# Binder variants against a bacterial DUF2584 family protein

Target, a DUF2584 family protein: MATPLSMEWILITNGKEQRLNDEDNLFEIVFEGYRIFPLNEKLEIKRTLKSEQLGAGIIEELTFKNHFTYCKYRLVSLHSVN

Starting minibinder: QHLSLPELVSRFGLTVKLRPEGPDRIRITFEGADGSEVPIFIPIRDRAQKYLYLSDANLRAVLALVRQ

Predicted structure:
Amino acid sequence: MATPLSMEWILITNGKEQRLNDEDNLFEIVFEGYRIFPLNEKLEIKRTLKSEQLGAGIIEELTFKNHFTYCKYRLVSLHSVN
Amino acid sequence: QHLSLPELVSRFGLTVKLRPEGPDRIRITFEGADGSEVPIFIPIRDRAQKYLYLSDANLRAVLALVRQ
Repeated sequence: MATPLSMEWILITNGKEQRLNDEDNLFEIVFEGYRIFPLNEKLEIKRTLKSEQLGAGIIEELTFKNHFTYCKYRLVSLHSVN
Repeated sequence: QHLSLPELVSRFGLTVKLRPEGPDRIRITFEGADGSEVPIFIPIRDRAQKYLYLSDANLRAVLALVRQ
């Protein structure tokens, strides 16, 4: 079965994001498969599909390599305290 | 020439990176196993396109990365 190639508008982290830079609120998360998110546009960030929105981010880079997607994003607003 | 991003990565062993390039473009960089790079630019309105159009020159350059 081929991985769907449709744009996703919600970034679900499942707690797997890693902070790259404290000063810039820059994070990286790695997904299995090839997933496409809008670049240079504010999108919703959630911890899980059913959780409250954590905030919003802007994706600065997507890298597709060896059946993984590496997503670098900047957190630009927060909706919850932690 | 219309190629999907999964085809380019999985069939040819390429790394594909997408970054905004200013307010109106997306930079798509193809990297070969030896680190060689071919950049291609598309309008940002096309960032959701399933297929990527390549000119003959760009296609030739990308295929040269595969011959490594």

All structures and binding changes were predictions of how each variant would meet the target, not measurements.

## Round 1: arginine 47 to histidine

Changing the binder's arginine 47 to histidine left computed binding about the same. Arg47, in the second helix, had formed a salt bridge with target Glu41. His47 instead lay against target Met7, Pro38 and Leu39 and hydrogen-bonded to the backbone of Phe37 and Leu39. These gains may have offset the loss of the salt bridge and of the contacts from binder Pro20 to target Leu39 and binder Ile44 to target Asn40. The starting design remained the current lead.

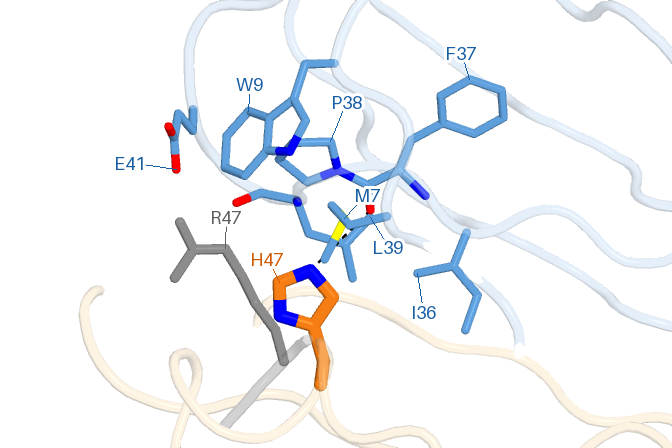
Arginine 47 (gray) to histidine (orange), with target residues including Met7, Leu39 and Glu41 in blue. Here and below, any dashes link polar atoms that lie close in one sampled model; some don't hold up in repeat predictions, and the text doesn't count them.

## Round 2: lysine 50 to histidine

Lysine 50 to histidine was predicted to be tolerated. On the binder's second helix, the lysine had only grazed target Leu5, whereas the histidine ring rested against it. The closer contact brought no evident benefit, and the replacement was not kept.

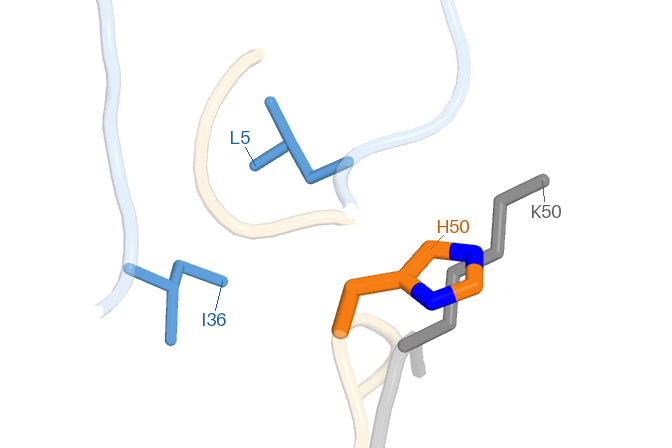
Lysine 50 to histidine, beside target Leu5 and Ile36.

## Round 3: valine 16 to methionine, leucine 18 to serine, isoleucine 44 to methionine

With valine 16 to methionine, leucine 18 to serine and isoleucine 44 to methionine, computed binding went down sharply. Both binder methionines preserved the earlier contacts, Met16 with target Phe64 and Met44 with target Asn40. Ser18, in the first strand, kept the backbone hydrogen bond to target Leu62 but lost the leucine's packing against target Leu39 and Phe64. Binder Leu5 also parted from Phe64, and binder Pro20 from target Glu60.

A small polar side chain in a hydrophobic patch seemed the likeliest cause, although the replacements were not tested separately. All were discarded.

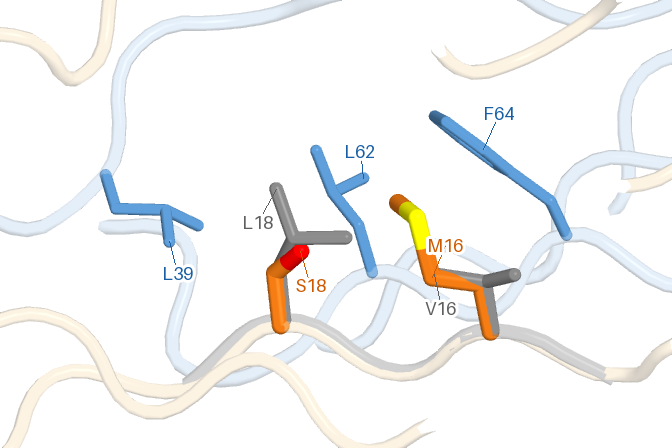
Leucine 18 to serine and valine 16 to methionine, with target Leu39, Leu62 and Phe64.

## Round 4: serine 10 to aspartate

Serine 10 to aspartate was predicted to strengthen binding. Ser10, in the binder's first helix, had scarcely reached target Tyr34 and His67. Asp10 both packed against Tyr34 and hydrogen-bonded to it. A carboxylate extends farther than a serine hydroxyl and is a good acceptor for a tyrosine hydroxyl, which plausibly explained the gain. This variant became the current lead.

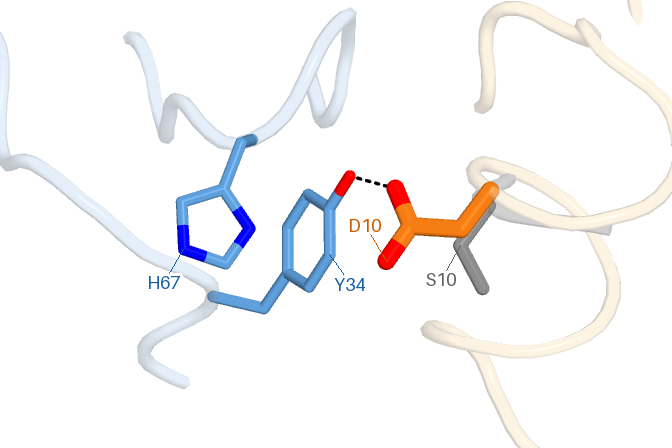
Serine 10 to aspartate, near target Tyr34 and His67.

## Round 5: valine 16 to alanine, arginine 47 to alanine

The predicted effect of valine 16 to alanine together with arginine 47 to alanine was neutral. In the binder's first strand, Ala16 retained the backbone hydrogen bond to target Phe64 without the valine's packing. Ala47 gave up the salt bridge to target Glu41 and a hydrogen bond to the Leu39 backbone, and only brushed Met7 and Ile36. Binder Leu18, Ile44 and Lys50 also lost contact with target Leu39, Asn40 and Leu5, respectively. Neither of the original side chains appeared essential, but the current lead stayed as it was.

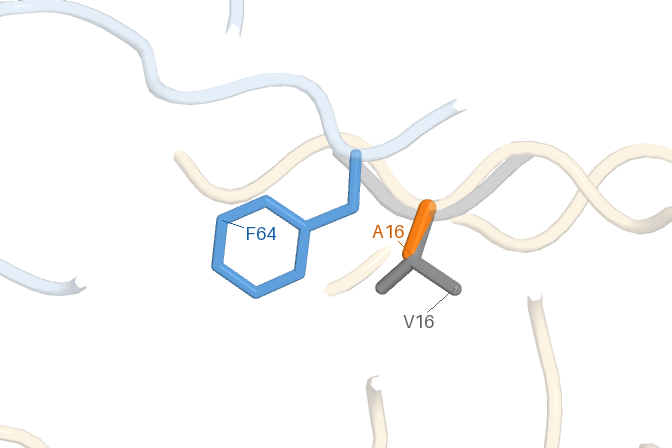
Valine 16 to alanine, next to target Phe64.

## Round 6: valine 16 to alanine

On its own, valine 16 to alanine made little difference to computed binding. Packing against target Phe64 again disappeared while the backbone hydrogen bond survived, and binder Lys50 picked up a contact with target Pro4. Position 16 seemed to contribute mainly through strand pairing, which alanine could also provide. The current lead kept its valine.

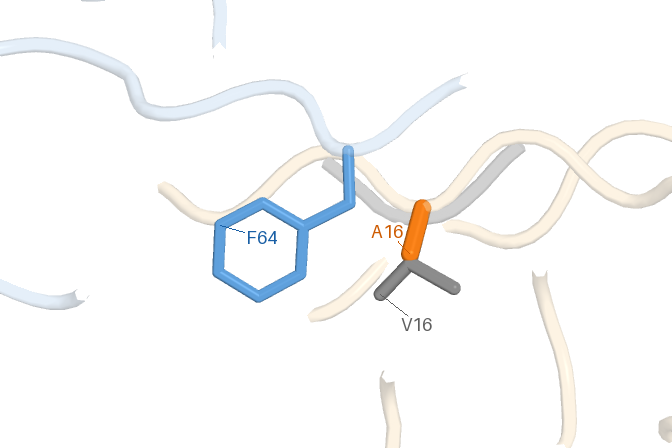
Target Phe64 and the binder's valine 16 to alanine replacement.

## Round 7: lysine 17 to arginine, glycine 32 to lysine

After lysine 17 to arginine and glycine 32 to lysine, computed binding went up. Arg17, in the binder's first strand, lay against target Thr63 as the lysine had, and its neighbour Leu18 gained packing with target Leu62. Position 32, in the second strand, had no consistent contact with the target before or after.

The arginine may have settled the paired strands, or replacing a flexible glycine may have steadied the binder's sheet. The contacts could not distinguish these explanations, and both replacements were carried into the current lead.

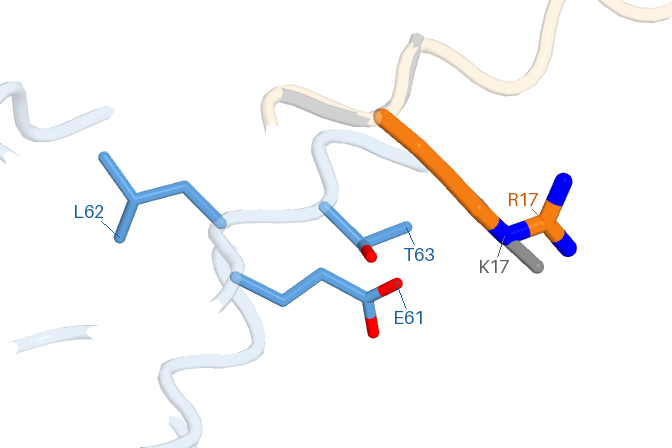
Lysine 17 to arginine, alongside target Glu61, Leu62 and Thr63.

## Round 8: isoleucine 44 to serine

Isoleucine 44 to serine was predicted neither to strengthen nor to weaken binding. This binder loop position touched target Asn40 with either side chain. The backbone of binder Gly22 gained a hydrogen bond to Asn40, while binder Leu18 drew away from target Leu39. Facing a polar asparagine, position 44 apparently had little need for hydrophobic bulk. The serine was not adopted.

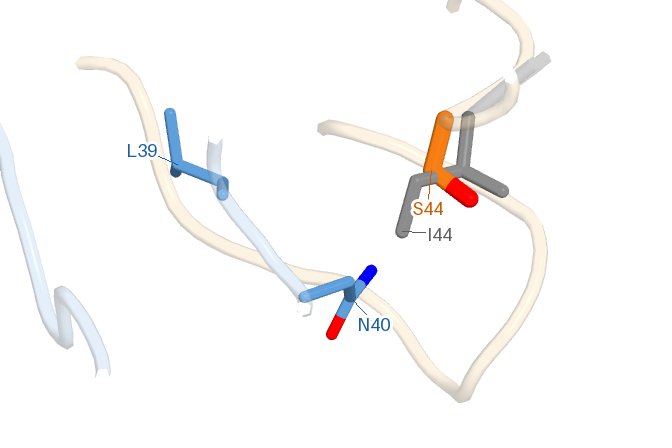
Isoleucine 44 to serine, with target Leu39 and Asn40.

## Round 9: leucine 18 to asparagine, arginine 19 to tyrosine

Leucine 18 to asparagine combined with arginine 19 to tyrosine was predicted to be severely damaging. In the current lead, Leu18 had nestled among target Leu39, Leu62 and Phe64, and Arg19 had formed a salt bridge with target Glu61. The variant could not be placed reliably on the target, so its contacts were unknown, and it was dropped. As in round 3, a polar residue at position 18 was a suspect, though the change at position 19 could have contributed.

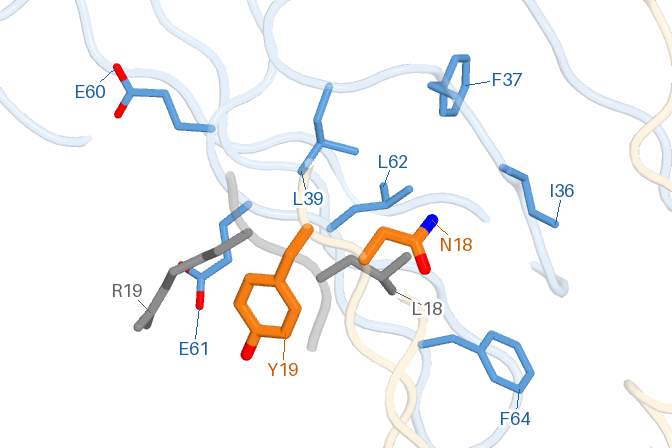
Leucine 18 to asparagine and arginine 19 to tyrosine, with target residues including Leu39, Glu61, Leu62 and Phe64.

## Round 10: valine 16 to phenylalanine, arginine 47 to valine

For valine 16 to phenylalanine with arginine 47 to valine, the predicted effect was strongly negative. Binder Phe16 kept both the backbone hydrogen bond and the packing with target Phe64. Val47 exchanged the salt bridge to target Glu41 for contact with Ile36, and binder Val9 lost touch with target Lys65.

These modest shifts did not explain so large a drop, especially as the salt bridge had been dispensable earlier. The aromatic ring may have crowded the paired strands, or the beta-branched valine may have suited the helix poorly. Neither was kept.

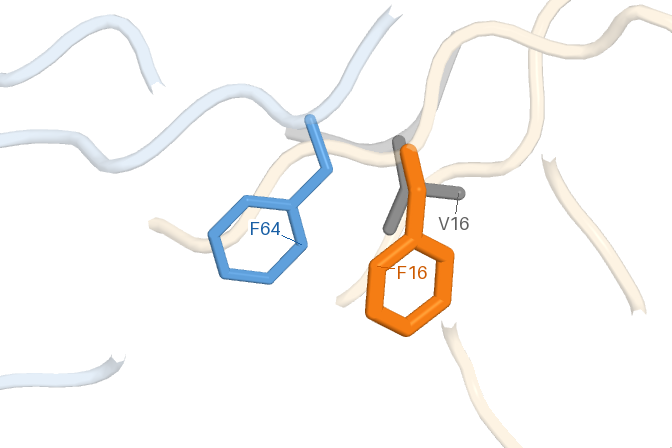
Valine 16 to phenylalanine, beside target Phe64.

## Round 11: isoleucine 44 to alanine, arginine 47 to alanine

Isoleucine 44 to alanine and arginine 47 to alanine were together predicted to be tolerated. Binder Ala44 still reached target Asn40, while Ala47 lost the salt bridge to target Glu41 and made only a glancing contact with Met7. This supported the view that neither larger side chain contributed much. The current lead was unchanged.

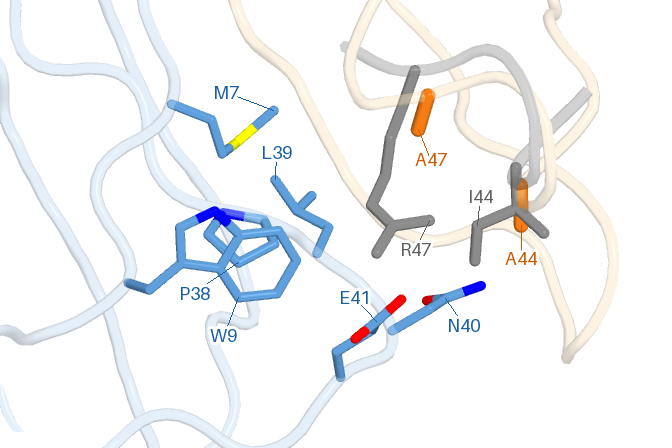
Arginine 47 to alanine and isoleucine 44 to alanine, with target residues including Met7, Asn40 and Glu41.

## Round 12: proline 20 to tyrosine

With proline 20 to tyrosine, computed binding held about level. Pro20, in the binder's first strand, had touched target Leu39, Asn40 and Glu60. The tyrosine retained only Asn40, and binder Leu18 also lost its contact with Leu39. Those contacts seemed expendable in this setting, but the ring offered no advantage and the proline stayed.

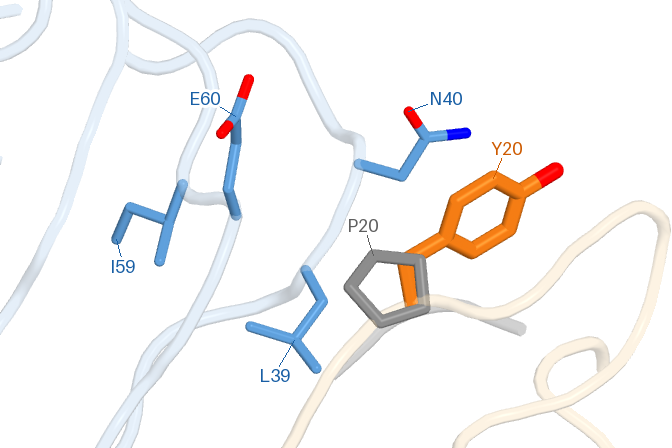
Proline 20 to tyrosine, near target Leu39, Asn40, Ile59 and Glu60.

## Round 13: arginine 19 to threonine, alanine 48 to tyrosine

Arginine 19 to threonine plus alanine 48 to tyrosine had no appreciable predicted effect. Binder Thr19 still touched target Glu61 but could not form the salt bridge, and binder Arg17 now leaned on that glutamate too. In the second helix, where Ala48 had only skimmed target Met7, Tyr48 packed against target Trp9 and hydrogen-bonded to Glu41. Either the salt bridge mattered little or the new contacts compensated for it. The pair was not carried forward.

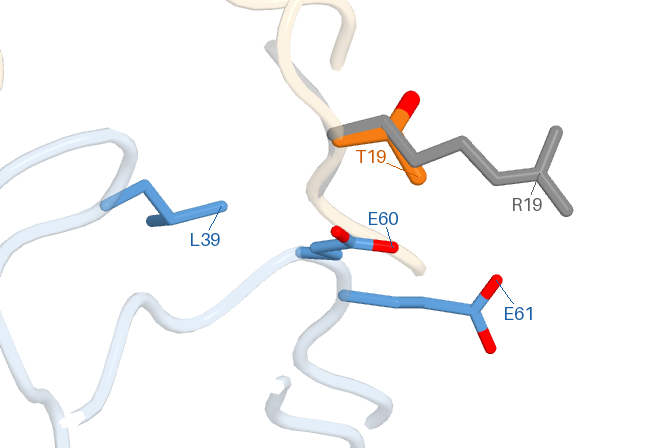
Arginine 19 to threonine, with target Leu39, Glu60 and Glu61.

## Round 14: arginine 17 to methionine, leucine 18 to phenylalanine, arginine 47 to lysine

Arginine 17 to methionine, leucine 18 to phenylalanine and arginine 47 to lysine left computed binding essentially unchanged. Binder Phe18 preserved the leucine's contacts and added target Ile36, consistent with a site that accepted more than one large hydrophobic residue. Met17 lay against target Glu61 instead of Thr63, and Lys47 touched target Trp9 and Glu41 without a salt bridge.

Elsewhere, binder Tyr53 and Leu59 reached target Ala2 and Met1, while binder Val9 and Pro20 released target Lys65 and Glu60, respectively. The gains and losses may have cancelled, and the current lead stood.

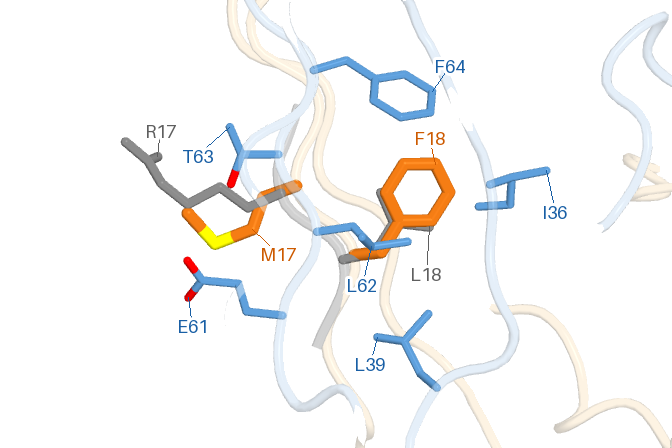
Leucine 18 to phenylalanine and arginine 17 to methionine, with target Ile36, Leu39 and Glu61 through Phe64.

## Round 15: leucine 14 to isoleucine, leucine 52 to valine

Leucine 14 to isoleucine with leucine 52 to valine was predicted to weaken binding. Binder loop position 14 made only faint contact in either form, though neighbouring Thr15 lost its packing with target Lys65. In the second helix, Leu52 had rested on target Leu5, whereas Val52 met target Ile36, and binder Arg47 gained contact with target Met7. The shorter valine may have seated the helix less well, but the loop replacement could also have been responsible. Both were set aside.

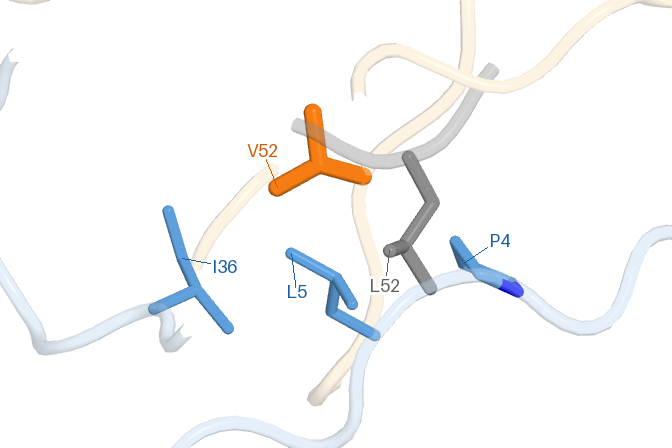
Leucine 52 to valine, near target Pro4, Leu5 and Ile36.

## Round 16: leucine 5 to tyrosine

On changing the binder's leucine 5 to tyrosine, computed binding went down. This first-helix position still packed against target Phe64, but binder Leu18 lost its packing with target Leu62. The larger, more polar ring may have disturbed the hydrophobic cluster around Phe64. The current lead retained leucine.

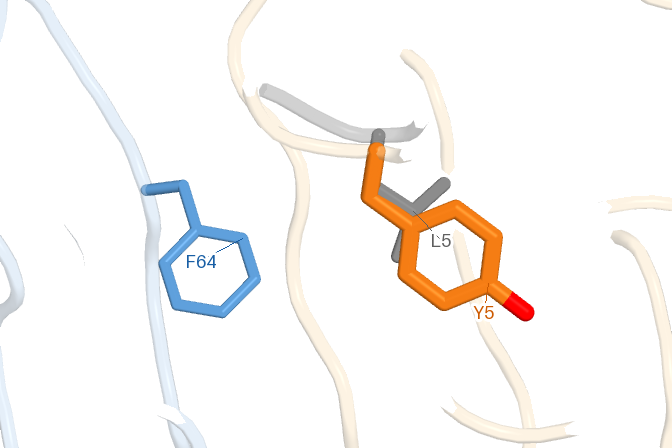
Binder leucine 5 to tyrosine, next to target Phe64.

## Round 17: valine 16 to alanine, arginine 47 to alanine, tyrosine 51 to leucine

The combination of valine 16 to alanine, arginine 47 to alanine and tyrosine 51 to leucine was predicted to be advantageous. In the binder's second helix, Tyr51 had lain against target Met7, Ile36 and Leu39, whereas Leu51 sat among target Leu5, Ile36 and Phe64. As before, Ala16 kept only its backbone hydrogen bond and Ala47 lost the salt bridge. Binder Leu18 also lost contact with target Leu39, and binder Pro20 with target Glu60.

The two alanines had been neutral in round 5, which pointed to Leu51, perhaps because a compact aliphatic side chain fitted this hydrophobic patch better. That comparison involved an earlier lead, however, so a joint effect remained possible. All three replacements were kept.

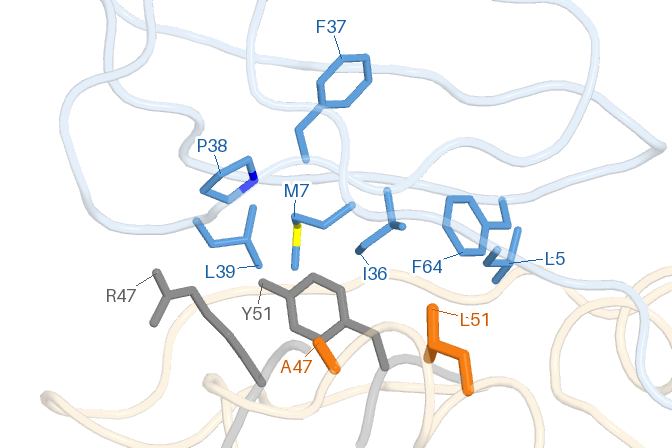
Tyrosine 51 to leucine and arginine 47 to alanine, with target residues including Leu5, Met7, Ile36, Leu39 and Phe64.

## The best design and what the predictions favored

The round 17 variant was the best overall, with computed binding far above that of the start. It carried Asp10, Ala16, Arg17, Lys32, Ala47 and Leu51, and its interface was predicted with confidence.

Final sequence: QHLSLPELVDRFGLTARLRPEGPDRIRITFEKADGSEVPIFIPIRDAAQKLLYLSDANLRAVLALVRQ

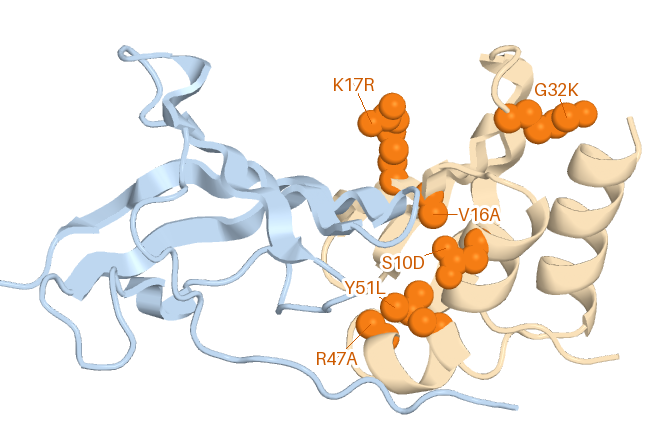
The final complex, with the target in pale blue, the binder in pale orange and side chains that differ from the start as orange spheres.

The predictions favored a binder that paired a strand with the target, through backbone hydrogen bonds from positions 16 and 18 to target Phe64 and Leu62, and surrounded Phe64 with hydrophobic side chains. Binder Leu5, Val9, Leu18 and Leu51 supplied that packing, and Leu51 and Leu52 extended it across target Pro4, Leu5 and Ile36. Position 18 suited a large nonpolar residue, either leucine or, in one combination, phenylalanine, while alanine or valine sufficed at 16.

Around this core, the predictions favored an aspartate at binder position 10 to hydrogen-bond with target Tyr34, and Arg17 against target Thr63 in combination with Lys32. Binder positions 20, 44 and 50 accepted the alternatives tried, and position 47 did not need its salt bridge.

The choices to avoid were tyrosine at binder position 5 and, on evidence from combined replacements only, a polar residue at 18, phenylalanine at 16 with valine at 47, and isoleucine at 14 with valine at 52.